The target is a DUF2849 domain-containing protein from Paracoccus.

Target sequence: MQNVFLPTPSRPGVVQAEDIVNGRRVWMTDDGWSSNPAMAVLHEDEAIAELALLRAMGQPDRIAAAQLVEARRGTNGPEPLTGRDMTPA

Starting nanobody, numbered sequentially along the chain: QVQLVESGGGLVQPGGSLRLSCAASGIDTRLAIMGWYRQAPGKQRELVARSFILGALSYADSVKGRFTISRDNDKSTVYLQMNSLKPEDTAVYYCNIMRPSPGSPGVEESWGQGTQVTVSS

Folding the sequences together gives this model.
Amino acid sequence: MQNVFLPTPSRPGVVQAEDIVNGRRVWMTDDGWSSNPAMAVLHEDEAIAELALLRAMGQPDRIAAAQLVEARRGTNGPEPLTGRDMTPA
Amino acid sequence: QVQLVESGGGLVQPGGSLRLSCAASGIDTRLAIMGWYRQAPGKQRELVARSFILGALSYADSVKGRFTISRDNDKSTVYLQMNSLKPEDTAVYYCNIMRPSPGSPGVEESWGQGTQVTVSS
């Protein structure tokens, strides 16, 4: 069983992916992708978020590894809550 | 064009059961979120249950443990099994489908005409 995080008002989230050209982490915005997670769409509706993820998965020539991750609303925009190490491997 | 046809509503006594069906045409239901909403007279339409594309299910608190949503993508049909019905479940029940807009950002929704469920002692 594949568990997909689906955002709600109490546990919002953003769509995260990897740019296929440079490998950098990117975040889905209203009209594309940004390396700044503060520009991401913060999802609070499970249905809208799942459809956004599916839209991201339909862009294999732009990004890879699309997933929904929990985020909170920070002072300057969404802040993803993943504990992922941002240091290059 | 998407068409949604609900069936299975009716009059039932408290404690009874009904099974609603919604047959979809003009859409690949494998790529759609399918759900049931209901609206009682004088109330706002409320979500009852959803079947998500990647397998998750969700239910309103008031129906958990009594209602079960399921889908058959080969028949393009979503079902709502309603057990232990109560008078407060009386409403028009609507089938809903949500999908990505083709060729542009956004979401498309489609709704059925509704099927009446009346639970009366």
């Amino acid at each position: 069983m594949q568990n997909v995080f689906l955002p709600t008002p109490s546990r919002p989230g953003v769509v995260q992916a990897e740019d296929i050209v440079n490998g950098r982490r990117v975040w889905m915005t209203d009209d594309g992708w940004s390396s700044n997670p503060a520009m991401a769409v913060l999802h609070e509706d499970e249905a809208i978020a799942e459809l956004a993820l599916l839209r991201a998965m339909g862009q294999p020539d732009r990004i890879a590894a699309a997933q929904l991750v929990e985020a909170r609303r920070g002072t300057n925009g969404p802040e993803p809550l993943t504990g992922r190490d941002m240091t290059p491997a | 064009q998407v068409q949604l046809v609900e069936s299975g509503g009716g009059l039932v006594q408290p404690g009874g059961s009904l099974r609603l069906s919604c047959a979809a045409s003009g859409i690949d239901t494998r790529l759609a979120i399918m759900g049931w909403y209901r609206q009682a007279p004088g109330k706002q339409r409320e979500l009852v249950a959803r079947s998500f594309i990647l397998g998750a299910l969700s239910y309103a608190d008031s129906v958990k443990g009594r209602f079960t949503i399921s889908r058959d993508n080969d028949k393009s049909t979503v079902y709502l099994q309603m057990n232990s019905l109560k008078p407060e479940d009386t409403a028009v029940y609507y089938c809903n489908i949500m999908r990505p807009s083709p060729g542009s950002p956004g979401v498309e929704e489609s709704w059925g005409q509704g099927t009446q469920v009346t639970v009366s002692s």

All structures and outcomes described here are model predictions, and none comes from an experiment.

The first mutant is F52N, in the nanobody's CDR2, where the phenylalanine lies against target L6, E46, A47 and E50. Compared with the starting design, our initial baseline, it is predicted to diminish binding sharply. The nanobody can no longer be placed reliably on the target. A small, polar amide probably cannot replace the broad packing surface of the ring.

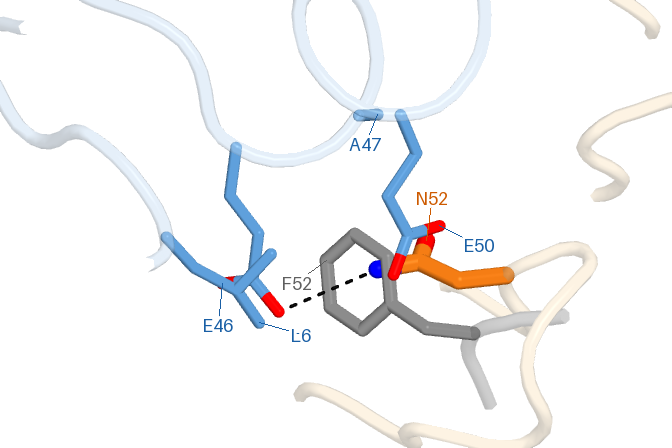
F52N beside target L6, E46, A47 and E50, with the old side chain gray, the new one orange and target residues blue. Only one of the repeated predictions is pictured each time, with dashes for its possible hydrogen bonds; only those that persist from model to model count as bonds in the text.

M98E replaces a CDR3 methionine that rests on target A47. The mutation is predicted to be tolerated, and without a gain the baseline stays. Glutamate only grazes A47. Binder L54 picks up target L53, while binder I33 loses target L51 and binder G106 loses its backbone hydrogen bond to target R55. These shifts do not readily explain the even result.

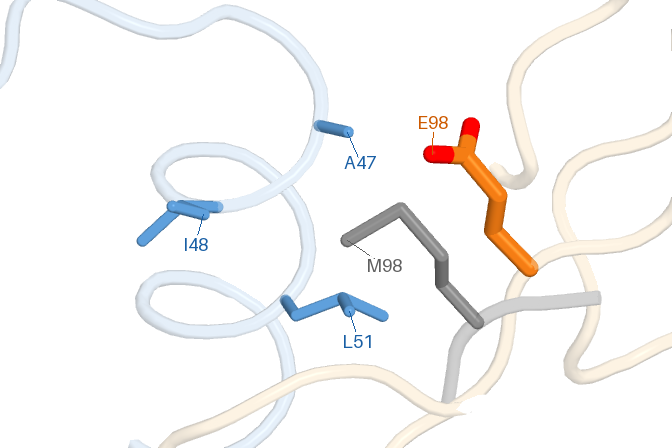
M98E with target A47, I48 and L51.

In CDR1, I33M alters a residue touching target A47 and L51. This is predicted to be severely damaging. No dependable bound structure emerges. Both side chains are hydrophobic, so the compact, branched shape of isoleucine may be what matters.

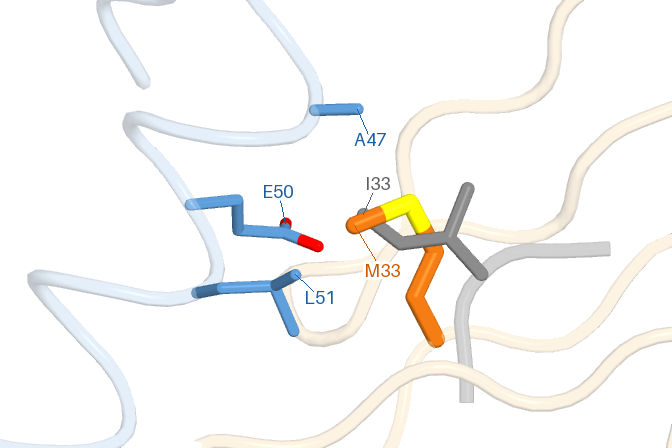
I33M near target A47, E50 and L51.

A56T changes a CDR2 alanine that just brushes L6, a target loop residue. It is predicted to boost binding, and the mutant becomes the baseline. Threonine settles against L6, suggesting that its extra bulk closes a gap left by alanine's lone methyl group.

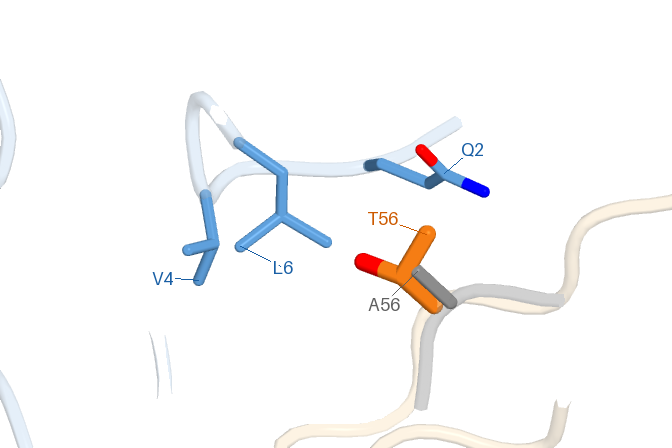
A56T alongside target Q2, V4 and L6.

With T56 in place, F52W exchanges the ring contacting target L6, E46, A47 and E50 for another aromatic. Binding is predicted to diminish greatly. The mutant has no trustworthy placement, so its contacts are unknown. The larger indole may simply not fit where phenylalanine does.

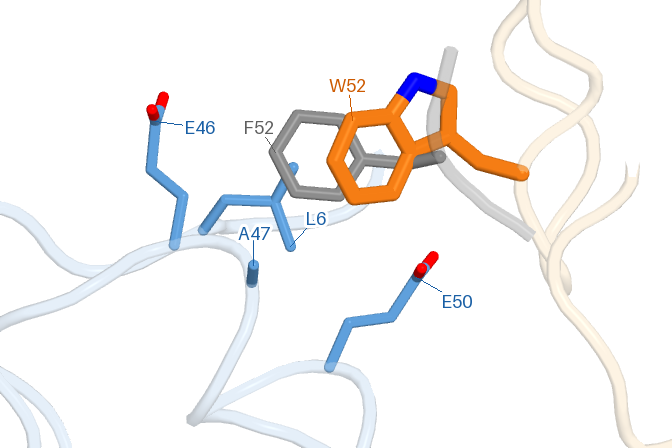
F52W among target L6, E46, A47 and E50.

Next comes L54F in CDR2. In the baseline, this binder leucine touches V4, E50 and the target's own L54, and its backbone hydrogen-bonds to E50. The mutation is predicted to be highly advantageous and is carried forward. Phenylalanine keeps V4, E50 and the hydrogen bond, and trades target L54 for target L53 and M57. Elsewhere, binder L31 and P100 now meet target L54, and binder I53 leans on target E50. The ring plausibly covers more of the helix's nonpolar surface while helping the neighbouring loops settle.

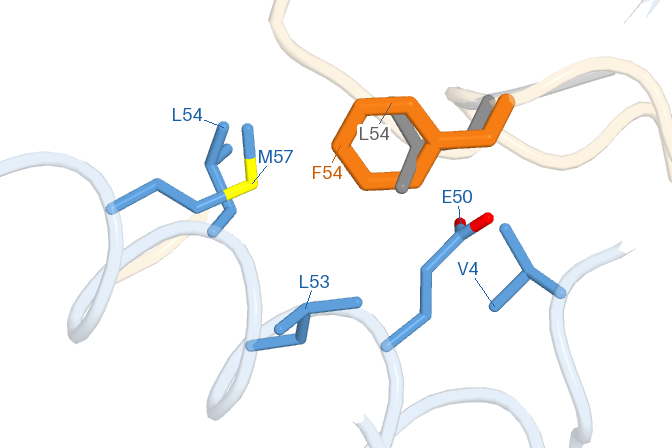
Binder mutation L54F with target V4, E50, L53, L54 and M57.

P100L replaces a CDR3 proline lying against target L51 and L54. The change is predicted to boost binding, so L100 joins T56 and F54 in the baseline. It retains those target leucines and also reaches target R55. Leucine extends farther from the backbone than proline, which likely lets it meet the hydrocarbon part of the arginine.

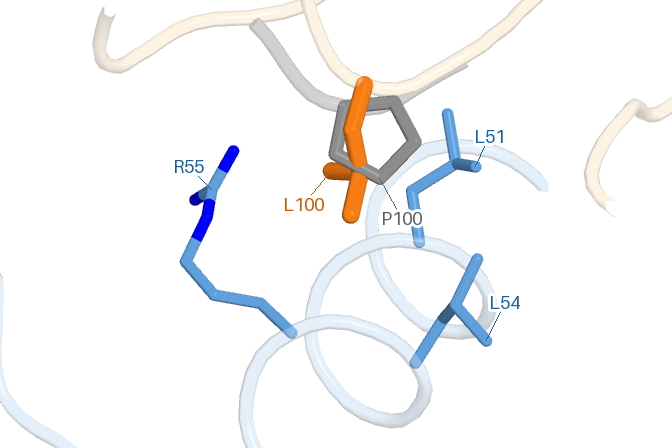
P100L facing target L51, L54 and R55.

The CDR1 mutation L31W changes a leucine in contact with target L54. It is predicted to be neutral and is not adopted. Tryptophan touches the same residue and finds no further partner, so its added surface apparently goes unused.

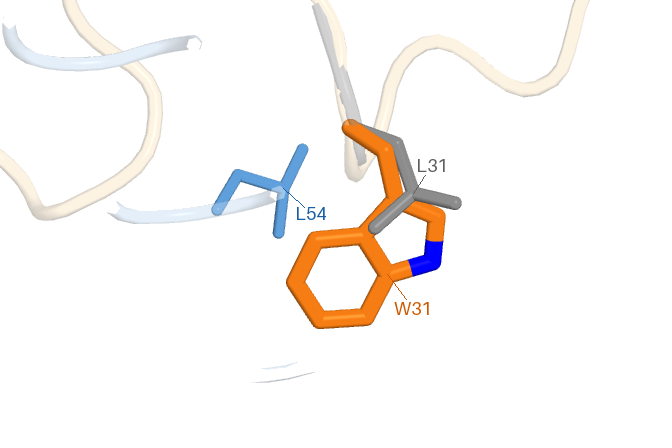
L31W next to target L54.

F52M puts methionine in place of the ring that sits on target L6, E46, A47 and E50. This mutation is predicted to be damaging, and F52 stays. Methionine keeps all the same partners, and binder R50 even gains a salt bridge to target E46, so the contacts alone do not explain the loss. A flexible chain may fill the space less snugly than a flat, rigid ring.

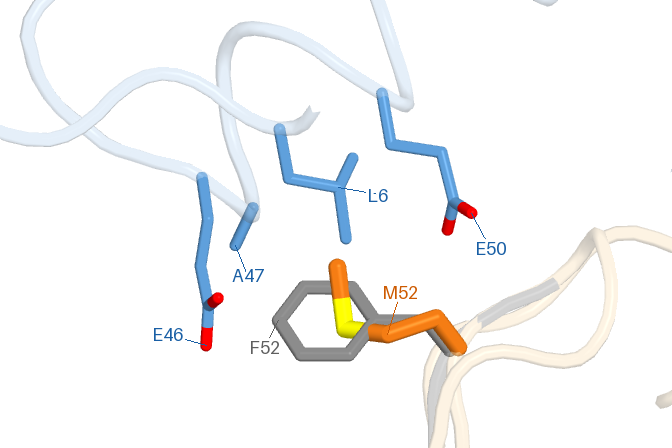
F52M with target L6, E46, A47 and E50.

L100I swaps the binder leucine touching target L51, L54 and R55 for its isomer. The swap is predicted to be tolerated without benefit, leaving leucine in the baseline. Isoleucine reaches the same residues, which suggests that this site cares more about hydrophobic bulk than about where the chain branches.

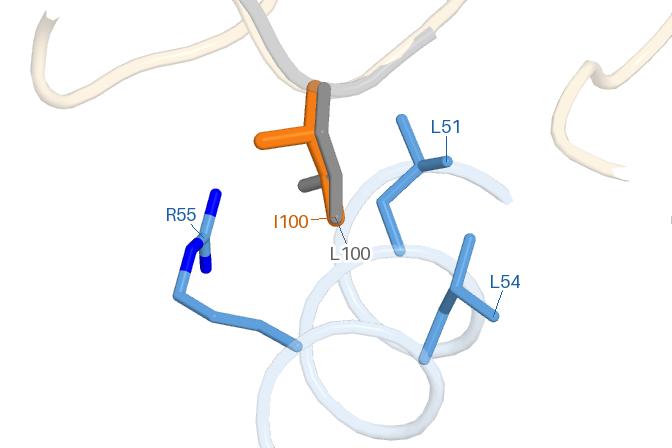
L100I against target L51, L54 and R55.

In CDR2, S58H replaces a serine that only skims target E46. Predicted binding is essentially unchanged, and the serine is retained. Histidine makes equally marginal contact with E46, probably because the position lies at the rim of the interface.

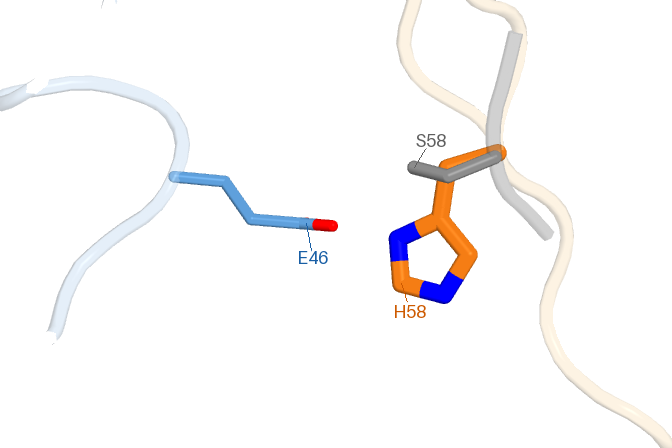
S58H near target E46.

L100K introduces lysine where the baseline leucine meets target L51, L54 and R55. It is predicted to diminish binding and is set aside. Lysine holds on to L54 and R55 but loses L51, while binder F54 gains contact with target L54. A charged tip likely suits this leucine-rich patch poorly, and the positive charge of R55 may repel it.

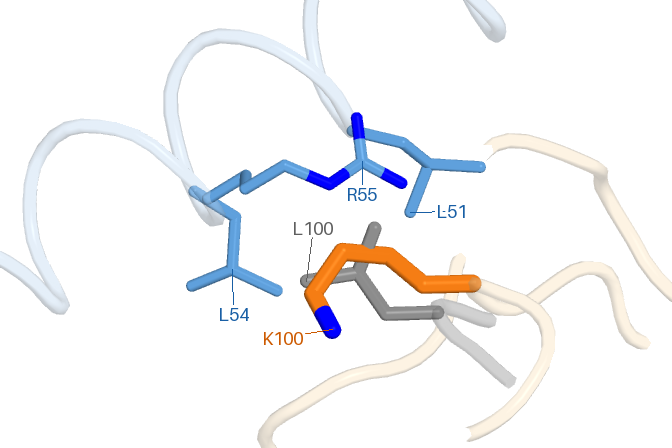
L100K beside target L51, L54 and R55.

S104T changes a CDR3 serine that has no lasting contact with the target. This mutation is predicted to be neutral, so the baseline stands. Threonine also lacks a consistent partner, and its extra methyl group presumably faces solvent.

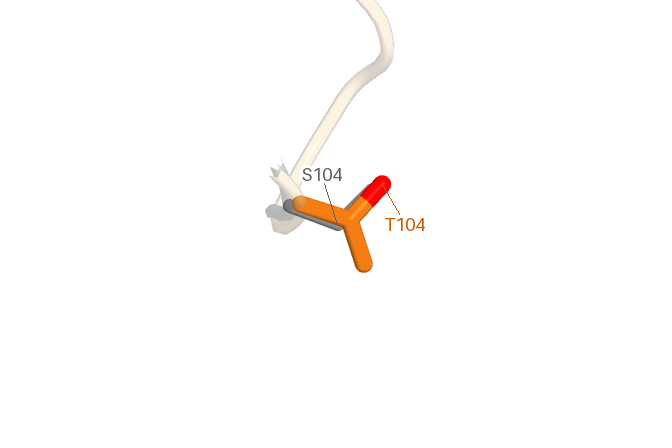
S104T, with no target residue close enough to draw.

I53Y alters a CDR2 isoleucine that rests against target E50 and hydrogen-bonds to it through the backbone. The substitution is predicted to be very damaging. Yet tyrosine preserves both interactions and adds target L54. Meanwhile binder I33 gains target E50, and binder L31 loses target L54. The contacts do not clearly account for so large a drop, though the bulky ring may crowd neighbouring CDR1.

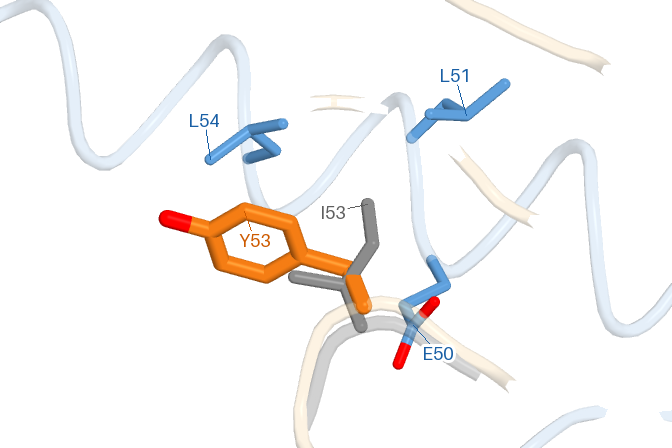
I53Y with target E50, L51 and L54.

I53R starts from the same isoleucine, with its packing and backbone hydrogen bond to target E50. Binding is predicted to diminish steeply, and I53 remains. Arginine keeps the hydrogen bond but lies against target L54 instead, with no salt bridge to E50. Binder L31 loses target L54, and binder F54 loses target L53. Together with the tyrosine mutant, this suggests that larger side chains here disturb the packing of their neighbours.

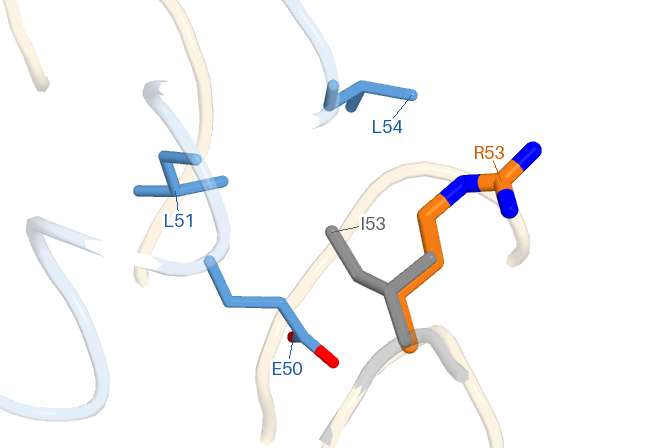
I53R with target E50, L51 and L54.

F54P replaces the binder ring that contacts target V4, E50, L53 and M57, at a residue whose backbone hydrogen-bonds to E50. The mutation is predicted to be heavily damaging. The way this mutant would dock is uncertain. Proline lacks the reach of phenylalanine or leucine, has no backbone NH to donate and restricts loop shape, any of which could contribute.

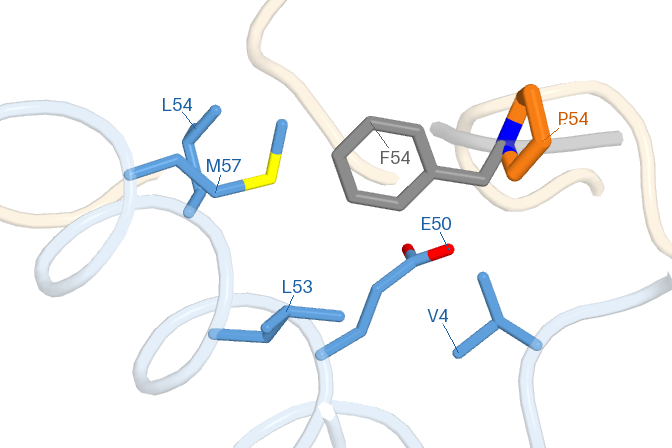
F54P laid onto the earlier design's pose, with target V4, E50, L53, L54 and M57.

P102G changes a CDR3 proline with no persistent target partner. It is predicted to be tolerated, with no gain to carry forward. Glycine makes no stable contact either, and the loop seems not to depend on proline's rigidity here.

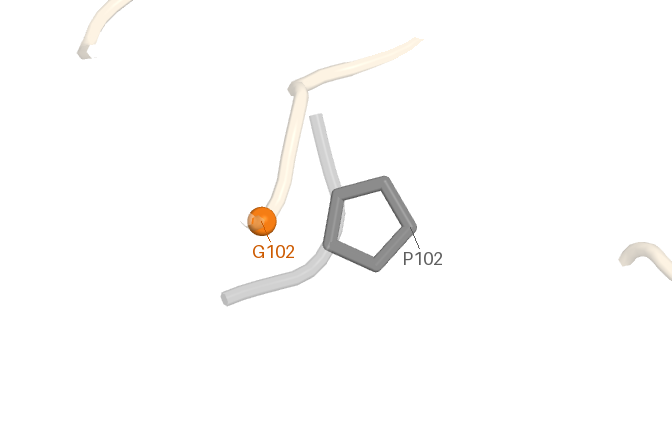
P102G, with no target residue near enough to show.

L31Q puts a polar amide where the CDR1 leucine touches target L54. Predicted binding stays about level, and the baseline keeps leucine. Glutamine still contacts L54. Since leucine, tryptophan and glutamine fare alike, this contact appears to ask little of the side chain.

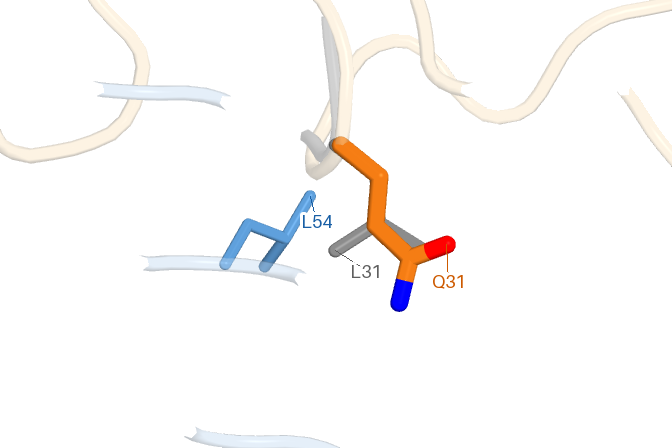
L31Q next to target L54.

The best design overall carries A56T, L54F and P100L. Together they are predicted to boost binding greatly over the starting nanobody, and the interface is modelled with confidence.

Final sequence: QVQLVESGGGLVQPGGSLRLSCAASGIDTRLAIMGWYRQAPGKQRELVARSFIFGTLSYADSVKGRFTISRDNDKSTVYLQMNSLKPEDTAVYYCNIMRLSPGSPGVEESWGQGTQVTVSS

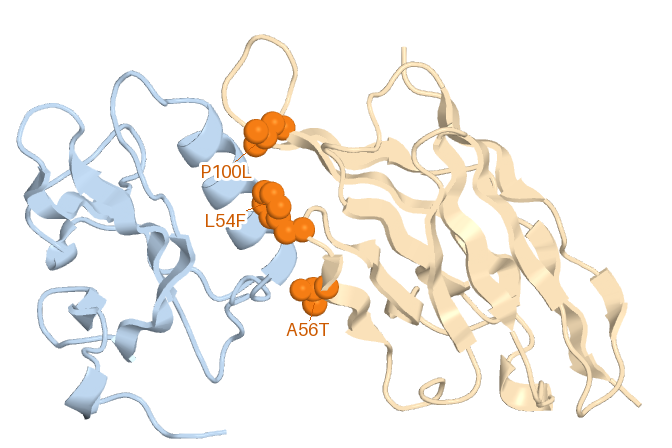
The whole final complex, with the target pale blue, the binder pale orange and the side chains that differ from the start as orange spheres.

For this target, the predictions favor closely fitted, mostly hydrophobic side chains along the helical surface from E46 to M57 and against loop residues V4 and L6. The binder's CDR2 carries much of the interface. Position 52 does best with phenylalanine over target L6, E46, A47 and E50. Position 53 favors compact isoleucine, and position 54 a phenylalanine that reaches target L53 and M57, with both backbones hydrogen-bonding to target E50. At position 56, threonine is preferred to alanine against target L6.

In the binder's other loops, the predictions favor isoleucine at 33, against target A47 and L51, and leucine or isoleucine at 100, against target L51, L54 and R55. Binder V107 touches target I48 and L51, and the backbone of binder G106 bonds to target R55, but neither position is tested by mutation. Binder positions 31, 58, 98, 102 and 104 accept the substitutions tried without a predicted gain.

The changes to avoid, on these predictions, are asparagine, tryptophan or methionine at 52, methionine at 33, tyrosine or arginine at 53, proline at 54 and lysine at 100. Shape appears to matter as much as hydrophobicity, and added bulk seems to help only where there is target surface to reach and room to reach it.